User: A site on a phospholipid/glycerol acyltransferase domain-containing protein from Chlorobiaceae mixes greasy side chains with charged loops and exposed backbone. How can a small helical binder satisfy all three?

The target is: MIPVFFFVRARGVEHLRDRTGPLIFACNHNNSIESVLVPAFLTYHCGGRKISFVVDWMFGKIPFAGSLLELTDPMYVYHKRSTSRFLEAARPRELPSKDAVSRCCERLMSGRRIGLFPEGKRNRNPFRLLPGKTGVGHIALRSGVPVVPVGIDYAVRRKKAKIPVFGRIVLSIGEPICFDNLARLYRASGECSASVARAERHRLAARATERIMRALSGLCGKSCDPRDSTVSEEKENCSGNKKIREEPCPV

The starting minibinder is: SPEMEQALRHAQSALRNFNAILAIKNRMSEDSSEDDSPDLFEVINFILRLTASEFKMFYKKYKRLKAQQ

Modelled complex:
Amino acid sequence: MIPVFFFVRARGVEHLRDRTGPLIFACNHNNSIESVLVPAFLTYHCGGRKISFVVDWMFGKIPFAGSLLELTDPMYVYHKRSTSRFLEAARPRELPSKDAVSRCCERLMSGRRIGLFPEGKRNRNPFRLLPGKTGVGHIALRSGVPVVPVGIDYAVRRKKAKIPVFGRIVLSIGEPICFDNLARLYRASGECSASVARAERHRLAARATERIMRALSGLCGKSCDPRDSTVSEEKENCSGNKKIREEPCPV
Amino acid sequence: SPEMEQALRHAQSALRNFNAILAIKNRMSEDSSEDDSPDLFEVINFILRLTASEFKMFYKKYKRLKAQQ
Repeated sequence: MIPVFFFVRARGVEHLRDRTGPLIFACNHNNSIESVLVPAFLTYHCGGRKISFVVDWMFGKIPFAGSLLELTDPMYVYHKRSTSRFLEAARPRELPSKDAVSRCCERLMSGRRIGLFPEGKRNRNPFRLLPGKTGVGHIALRSGVPVVPVGIDYAVRRKKAKIPVFGRIVLSIGEPICFDNLARLYRASGECSASVARAERHRLAARATERIMRALSGLCGKSCDPRDSTVSEEKENCSGNKKIREEPCPV
Repeated sequence: SPEMEQALRHAQSALRNFNAILAIKNRMSEDSSEDDSPDLFEVINFILRLTASEFKMFYKKYKRLKAQQ
């Protein structure tokens, strides 16, 4: 395990200084090894403060990888099943009843930090990010907790135009993003009918998600997909009132 | 020497760990393929590489120290 730590370089660790509250770490996702290594490296750079990454339960059953994950207090998800009878025998009989968004919010409210990969799966495309799943937007707006984007890149990607299985990893930690205005609108939507409220919260979550993916694009060097027609960051940024709401969170 | 014995113990441990992970990989492959769980096998294969590299490092250190005796 020692040689792997010498292959990881972190930038932007200063963006985490003097932060004592909960944080949401959002990372792009290139390969499956990141689900094990990145939580460990980020926990190390946060002075040992645990960051509960949302990870597939099966990774917890791999010797060594599972032990490393357990050091970070991971939040396992159980939607996938294995075709291996050997591995399925290790699946817990009793599973959490709440959805992943609610479980993440509960951990944030207890003062924990969480991490997740908005792309929802590993993305082998060396040039473009997948669209972000809106779960990260829902978590950010419901909890009111700042999002720290973390770009994951590899030196080989830039030179050879491909995603390696492993290699020298560069973590670029961005400035925390506060969604105070969107979170206020998200909360206020509860004054509408249930169906209208649900649609509005989803729209707001999608806007937050797109902003997060744009930050990841700048940090990891992969391009964002073109802005989709449902959300525009320009509208949020170019409004005279809205520009103030997108400034970095206070220290 | 204590240092030589420690290097041998580390090499033996790495080899045991490699073989244990390999046995688990083989058990998982009995009724599924890597195409069914590619993310999982990507991690397993990475750990196999790490434990093999660890064995090589400590075994080389052991041989070097033994030759100095």

Expert: It has to cover the nonpolar surface without stranding polar groups. Its first helix lies against target P63, F64 and F86, its loop follows target T83 to R85, and its second helix runs from target K80 and R122 past I33 to V4. All structures and binding effects described here are computed rather than measured. Each variant modifies the template, meaning the best binder so far.

User: What happens with P38->K, D39->L, F46->E and L50->V together?

Expert: The set is predicted to be very harmful, leaving no reliable binding pose. It removes binder D39's salt bridges to target K80 and R122 and puts a charge where F46 meets target I33, L37 and F166. Either could matter, but no substitution is isolated.

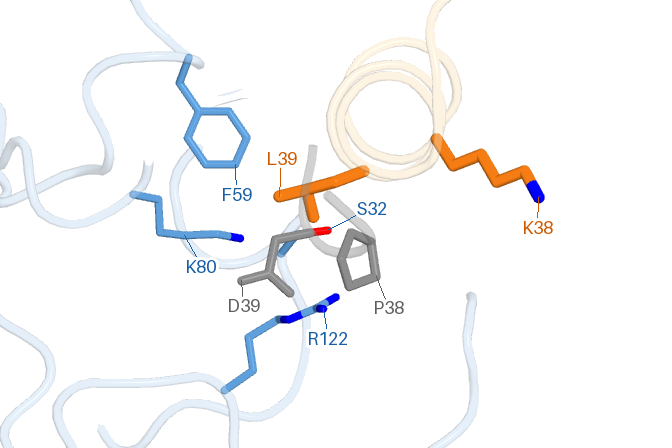
D39->L and P38->K are shown near target S32, F59, K80 and R122, with old side chains gray, new ones orange and target residues blue. Each close-up shows one of several predicted models, with close polar atoms joined by dashes; the description keeps to bonds found in a majority of the models.

User: What about F46->L alone?

Expert: It is predicted to be harmless but no better, so the template stays. Leucine on the second helix keeps target I33 and F166 while losing L37, suggesting that the aromatic ring is dispensable.

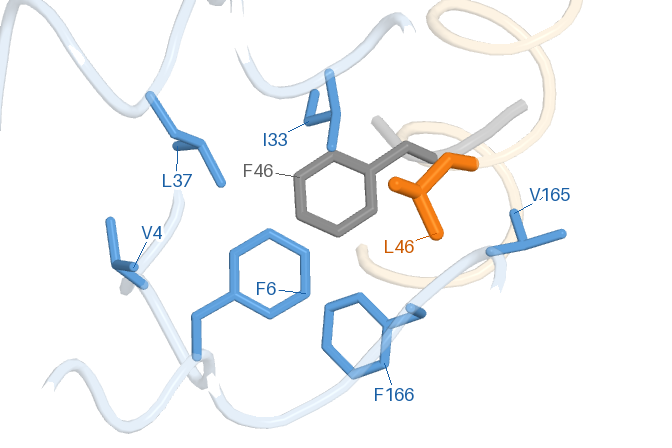
F46->L is shown with target I33, L37 and F166.

User: And I47->V, next door?

Expert: This is predicted to be helpful and becomes the template. The shorter side chain trades target A65 for F64. Binder L50 and T51 also reach F64, and binder A20 meets target P63, so trimming a carbon may let both helices settle around that loop.

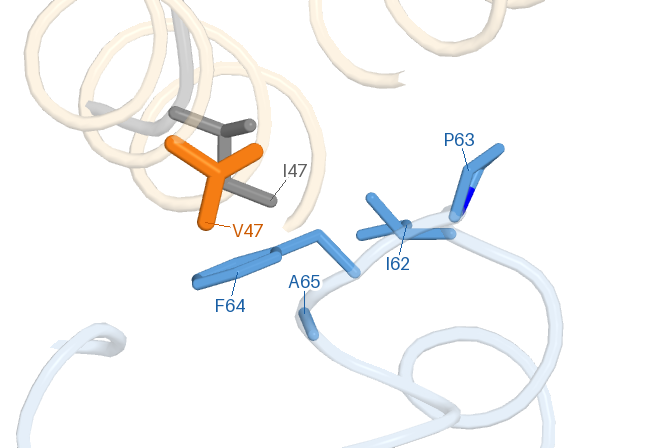
I47->V is shown beside target P63, F64 and A65.

User: How does F46->E fare by itself?

Expert: It is predicted to be harmful and is dropped. Glutamate still touches target I33 and F166 but loses the ring's contacts with F7 and L37. Holding a charge among these nonpolar groups is probably costly.

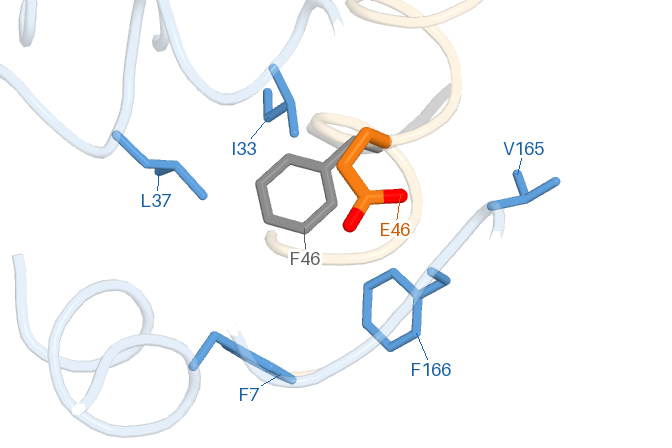
F46->E is shown with target F7, I33, L37 and F166.

User: What of E42->W, I44->Q, F46->R and T51->V?

Expert: Together they are predicted to be very harmful, and the binder cannot be placed with confidence. In the template, binder E42 hydrogen-bonds to target S32 and pairs with R122, which tryptophan's uncharged ring cannot reproduce. Binder I44, against target I62, also turns polar, and position 46 gains a charge. Their effects cannot be separated.

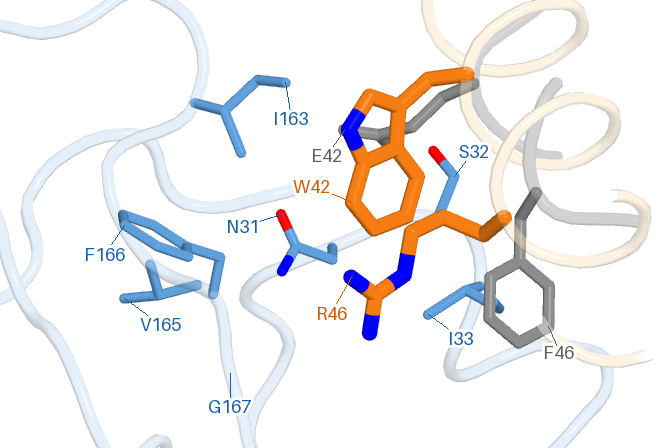
E42->W and F46->R are shown near target S32, I33, V165 and F166.

User: And F46->Q?

Expert: Predicted to be helpful, it joins the template. Glutamine gives up target F7, L37 and F166, keeps I33, and hydrogen-bonds to target N31 and the backbone of I33 and V165. Unlike glutamate, its neutral amide can donate hydrogen bonds, which may suit this partly polar spot.

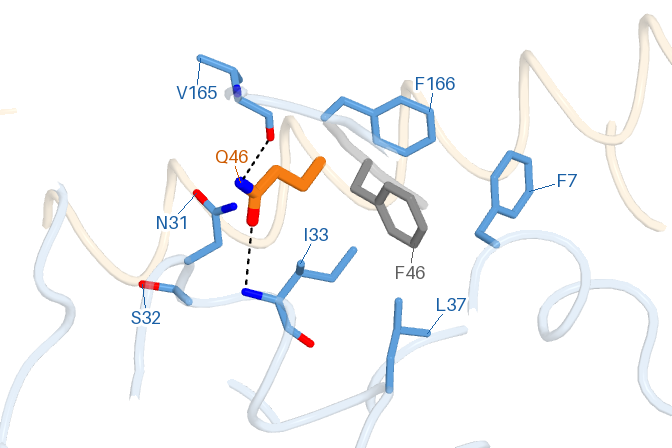
F46->Q is shown with target N31, I33 and V165.

User: What does L50->W do?

Expert: It is predicted to be very harmful. Leucine on the second helix nestles among target V4, F7, F64 and F166. Tryptophan keeps F64 but otherwise shifts to I33 and L37, while the binder's first helix loses contacts with target P63 and F64. Its bulk may disturb the seating of both helices.

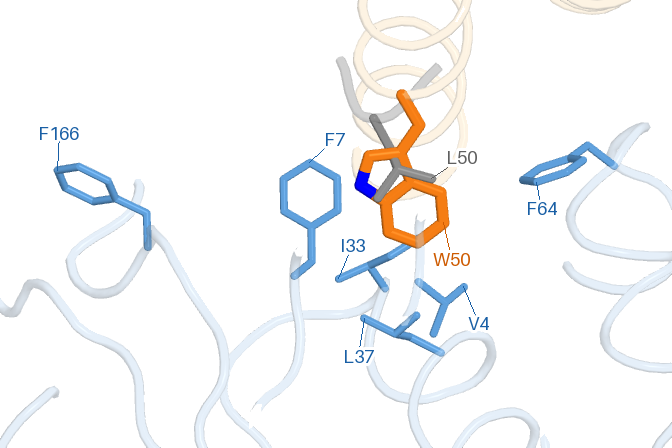
L50->W is shown among target V4, F7, I33, L37, F64 and F166.

User: How about T51->F?

Expert: This too is predicted to be very harmful. Either side chain touches target F64, but elsewhere binder A20, I24 and Q46 lose target P63, F86 and N31, respectively. The ring seems to displace the binder without finding a new partner.

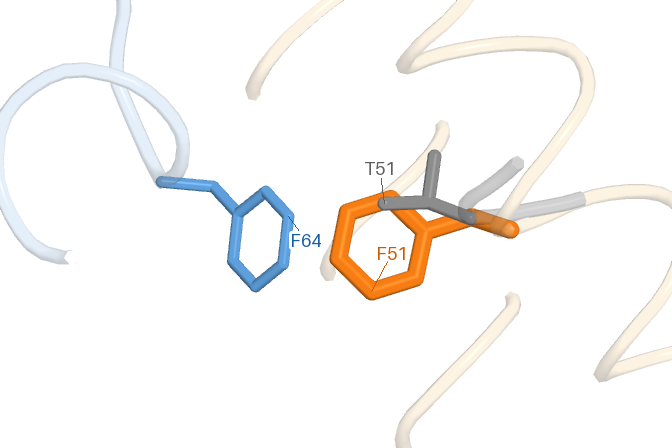
T51->F is shown beside target F64.

User: And D36->L, in the binder's loop?

Expert: The substitution is predicted to be harmful. Aspartate touches and hydrogen-bonds to target T83, whereas leucine makes no lasting contact. Binder D31 also lets go of target S84, suggesting a loosened loop.

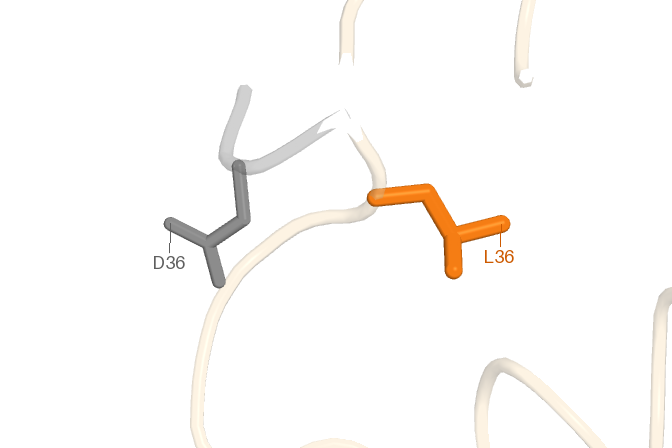
D36->L is shown with the old binder laid onto the new pose and no target residue near enough to draw.

User: What about R27->M, in the first helix?

Expert: It is predicted to be very harmful, with no dependable pose. Arginine rests against target F86, and methionine lacks the positive charge that can attract an aromatic face. That contact alone does not explain so large an effect.

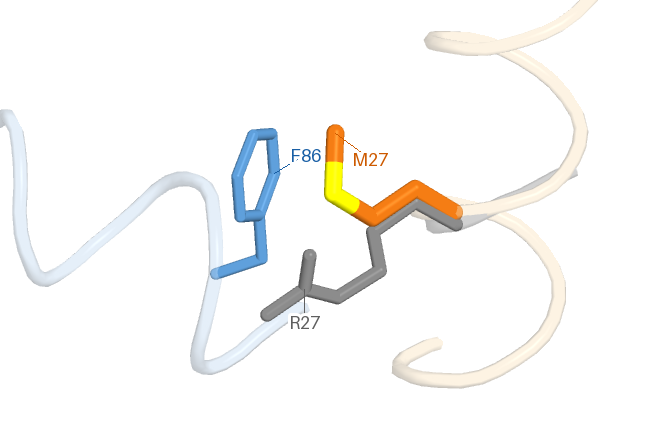
R27->M is shown near target F86, with the variant laid onto the template's pose.

User: And D39->I?

Expert: Isoleucine is predicted to be very harmful, again leaving the pose uncertain. Aspartate, near the start of the second helix, touches target F59 and forms salt bridges with K80 and R122. A branched hydrocarbon probably leaves those charges without a polar partner.

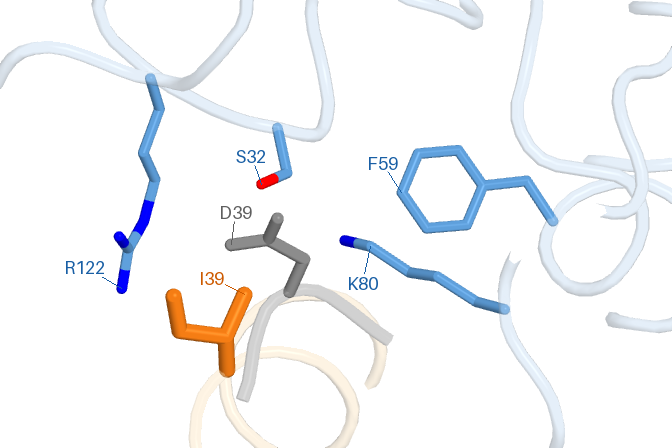
D39->I is shown on the template's pose, near target S32, F59, K80 and R122.

User: How does V43->L do?

Expert: It is predicted to be helpful and is carried forward. Valine on the second helix touches target S32, F59 and I62. Leucine keeps S32 and F59 and trades I62 for I33 and V36, so its longer reach appears to fill this hydrophobic hollow better.

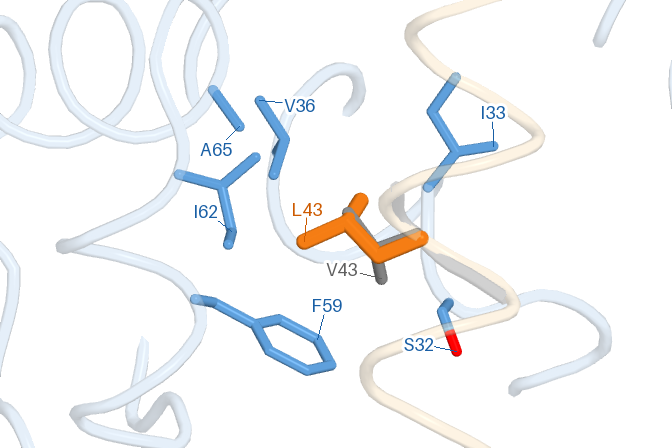
V43->L is shown among target S32, I33, V36, F59 and I62.

User: What happens with Q46->A?

Expert: The change is predicted to be harmless, with no clear gain, so glutamine stays. Alanine keeps target I33 but loses the amide's hydrogen bonds, while binder D31 gains a salt bridge to target R85. Those hydrogen bonds may therefore be worth little, or be offset elsewhere.

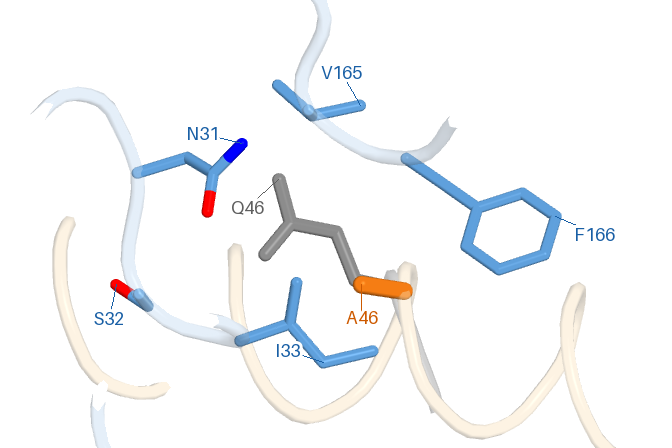
Q46->A is shown with target N31, I33 and V165.

User: And I24->F?

Expert: This one is predicted to be helpful and enters the template. Phenylalanine on the first helix retains isoleucine's contacts with target P63 and F86 and adds K61 and I62. The broad ring plausibly bridges the two patches more fully.

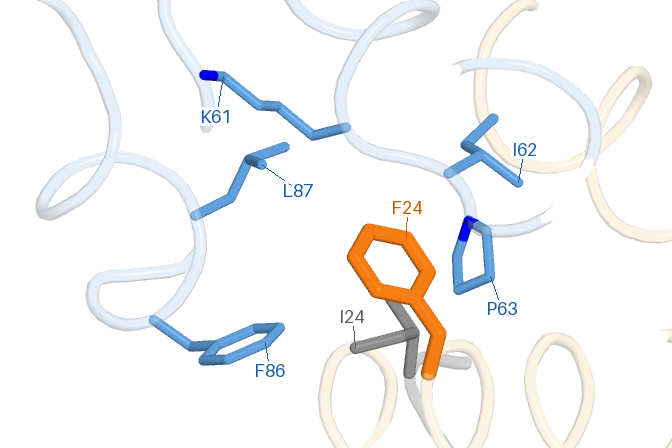
I24->F is shown with target K61, I62, P63 and F86.

User: What about V47->M?

Expert: Methionine is predicted to be harmless but brings no advantage, so valine remains. Both touch target I33 and F64. Methionine adds target A65 while binder L50 loses F64, possibly an even exchange.

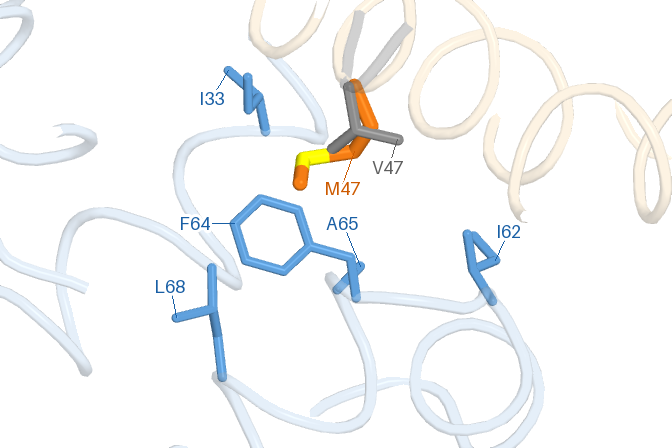
V47->M is shown near target I33, F64 and A65.

User: How do M28->V, S37->V, D39->S and M57->R fare together?

Expert: The combination is predicted to be helpful and becomes the template. Binder V37 reaches target M58 and S82, where serine has no stable partner. Binder S39 replaces salt bridges with hydrogen bonds to target K80 and E246. Binder R57 keeps target F6 and adds a hydrogen bond to the P3 backbone, while binder V28 keeps target F86 but loses S84 and L87. No single substitution can take the credit.

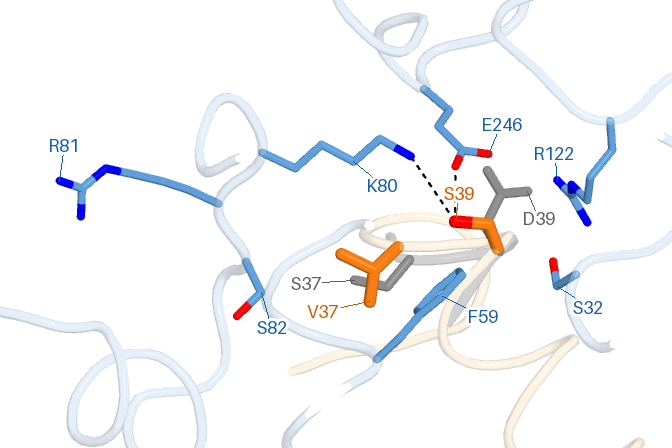
D39->S and S37->V are shown near target K80, S82, R122 and E246.

User: And A20->Y?

Expert: It is predicted to be harmful. Tyrosine on the first helix touches only target P63, as alanine does, while binder H10, S39 and L50 lose target P3, E246 and L37, respectively. The larger side chain may nudge the whole binder.

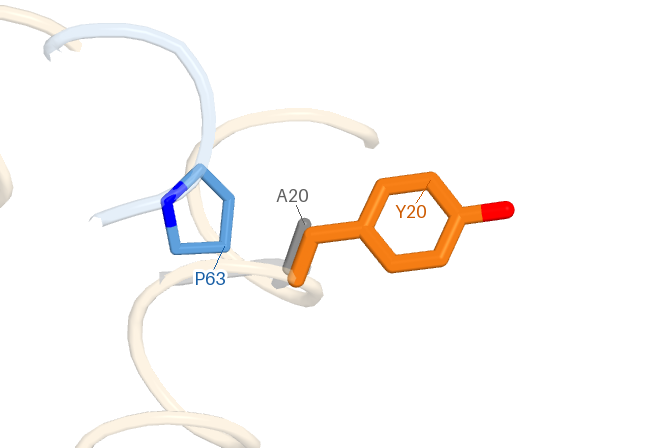
A20->Y is shown beside target P63.

User: What of P38->W, S39->N, L43->W and L50->V?

Expert: This variant is predicted to be very harmful, and no convincing pose emerges. Tryptophan may overfill binder L43's hollow by target I33, V36 and F59, and valine may fall short of binder L50's partners. Binder P38 and S39 both contact target E246 in the template, so the cause could also lie there.

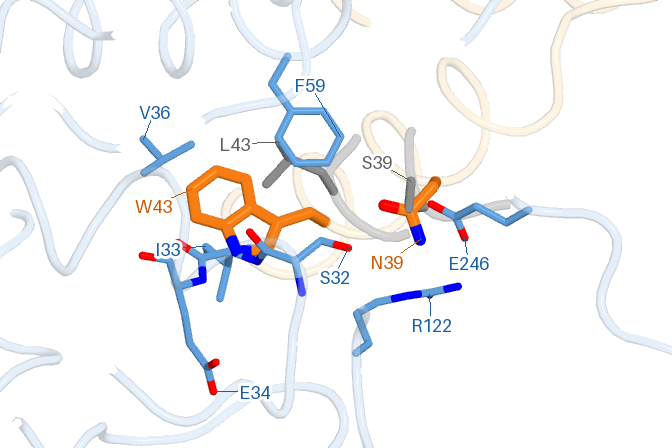
L43->W and S39->N are shown on the template's pose, near target I33, V36, F59 and E246.

User: Which design comes out best?

Expert: The template carrying I24->F, M28->V, S37->V, D39->S, V43->L, F46->Q, I47->V and M57->R is predicted to be far better than the start, with a confidently modelled interface.

Its sequence is: SPEMEQALRHAQSALRNFNAILAFKNRVSEDSSEDDVPSLFELINQVLRLTASEFKRFYKKYKRLKAQQ

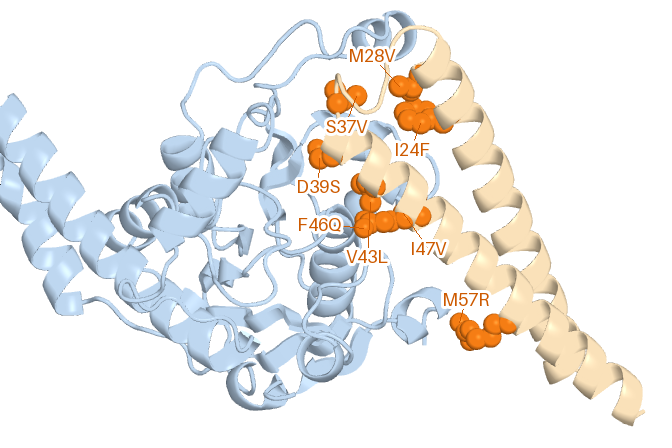
The final complex is shown with the target pale blue, the binder pale orange and the substituted side chains as orange spheres.

User: So what does this target want from a binder?

Expert: The predictions favor a hydrophobic core of carefully sized side chains. Binder F24 spans target P63 and F86, binder L43 sits by target I33, V36 and F59, and binder V47 and L50 meet target F64. Methionine also serves at 47.

Around that core, they favor polar partners: binder D36 for target T83, serine or aspartate at 39 for target K80, and probably binder E42 for target S32 and R122, though it is never changed alone. Binder R27 is worth keeping beside target F86, and position 46 does best with neutral glutamine or alanine. They disfavor glutamate at binder position 46, greasy replacements at 36 or 39, and large aromatic rings at 20, 50 or 51.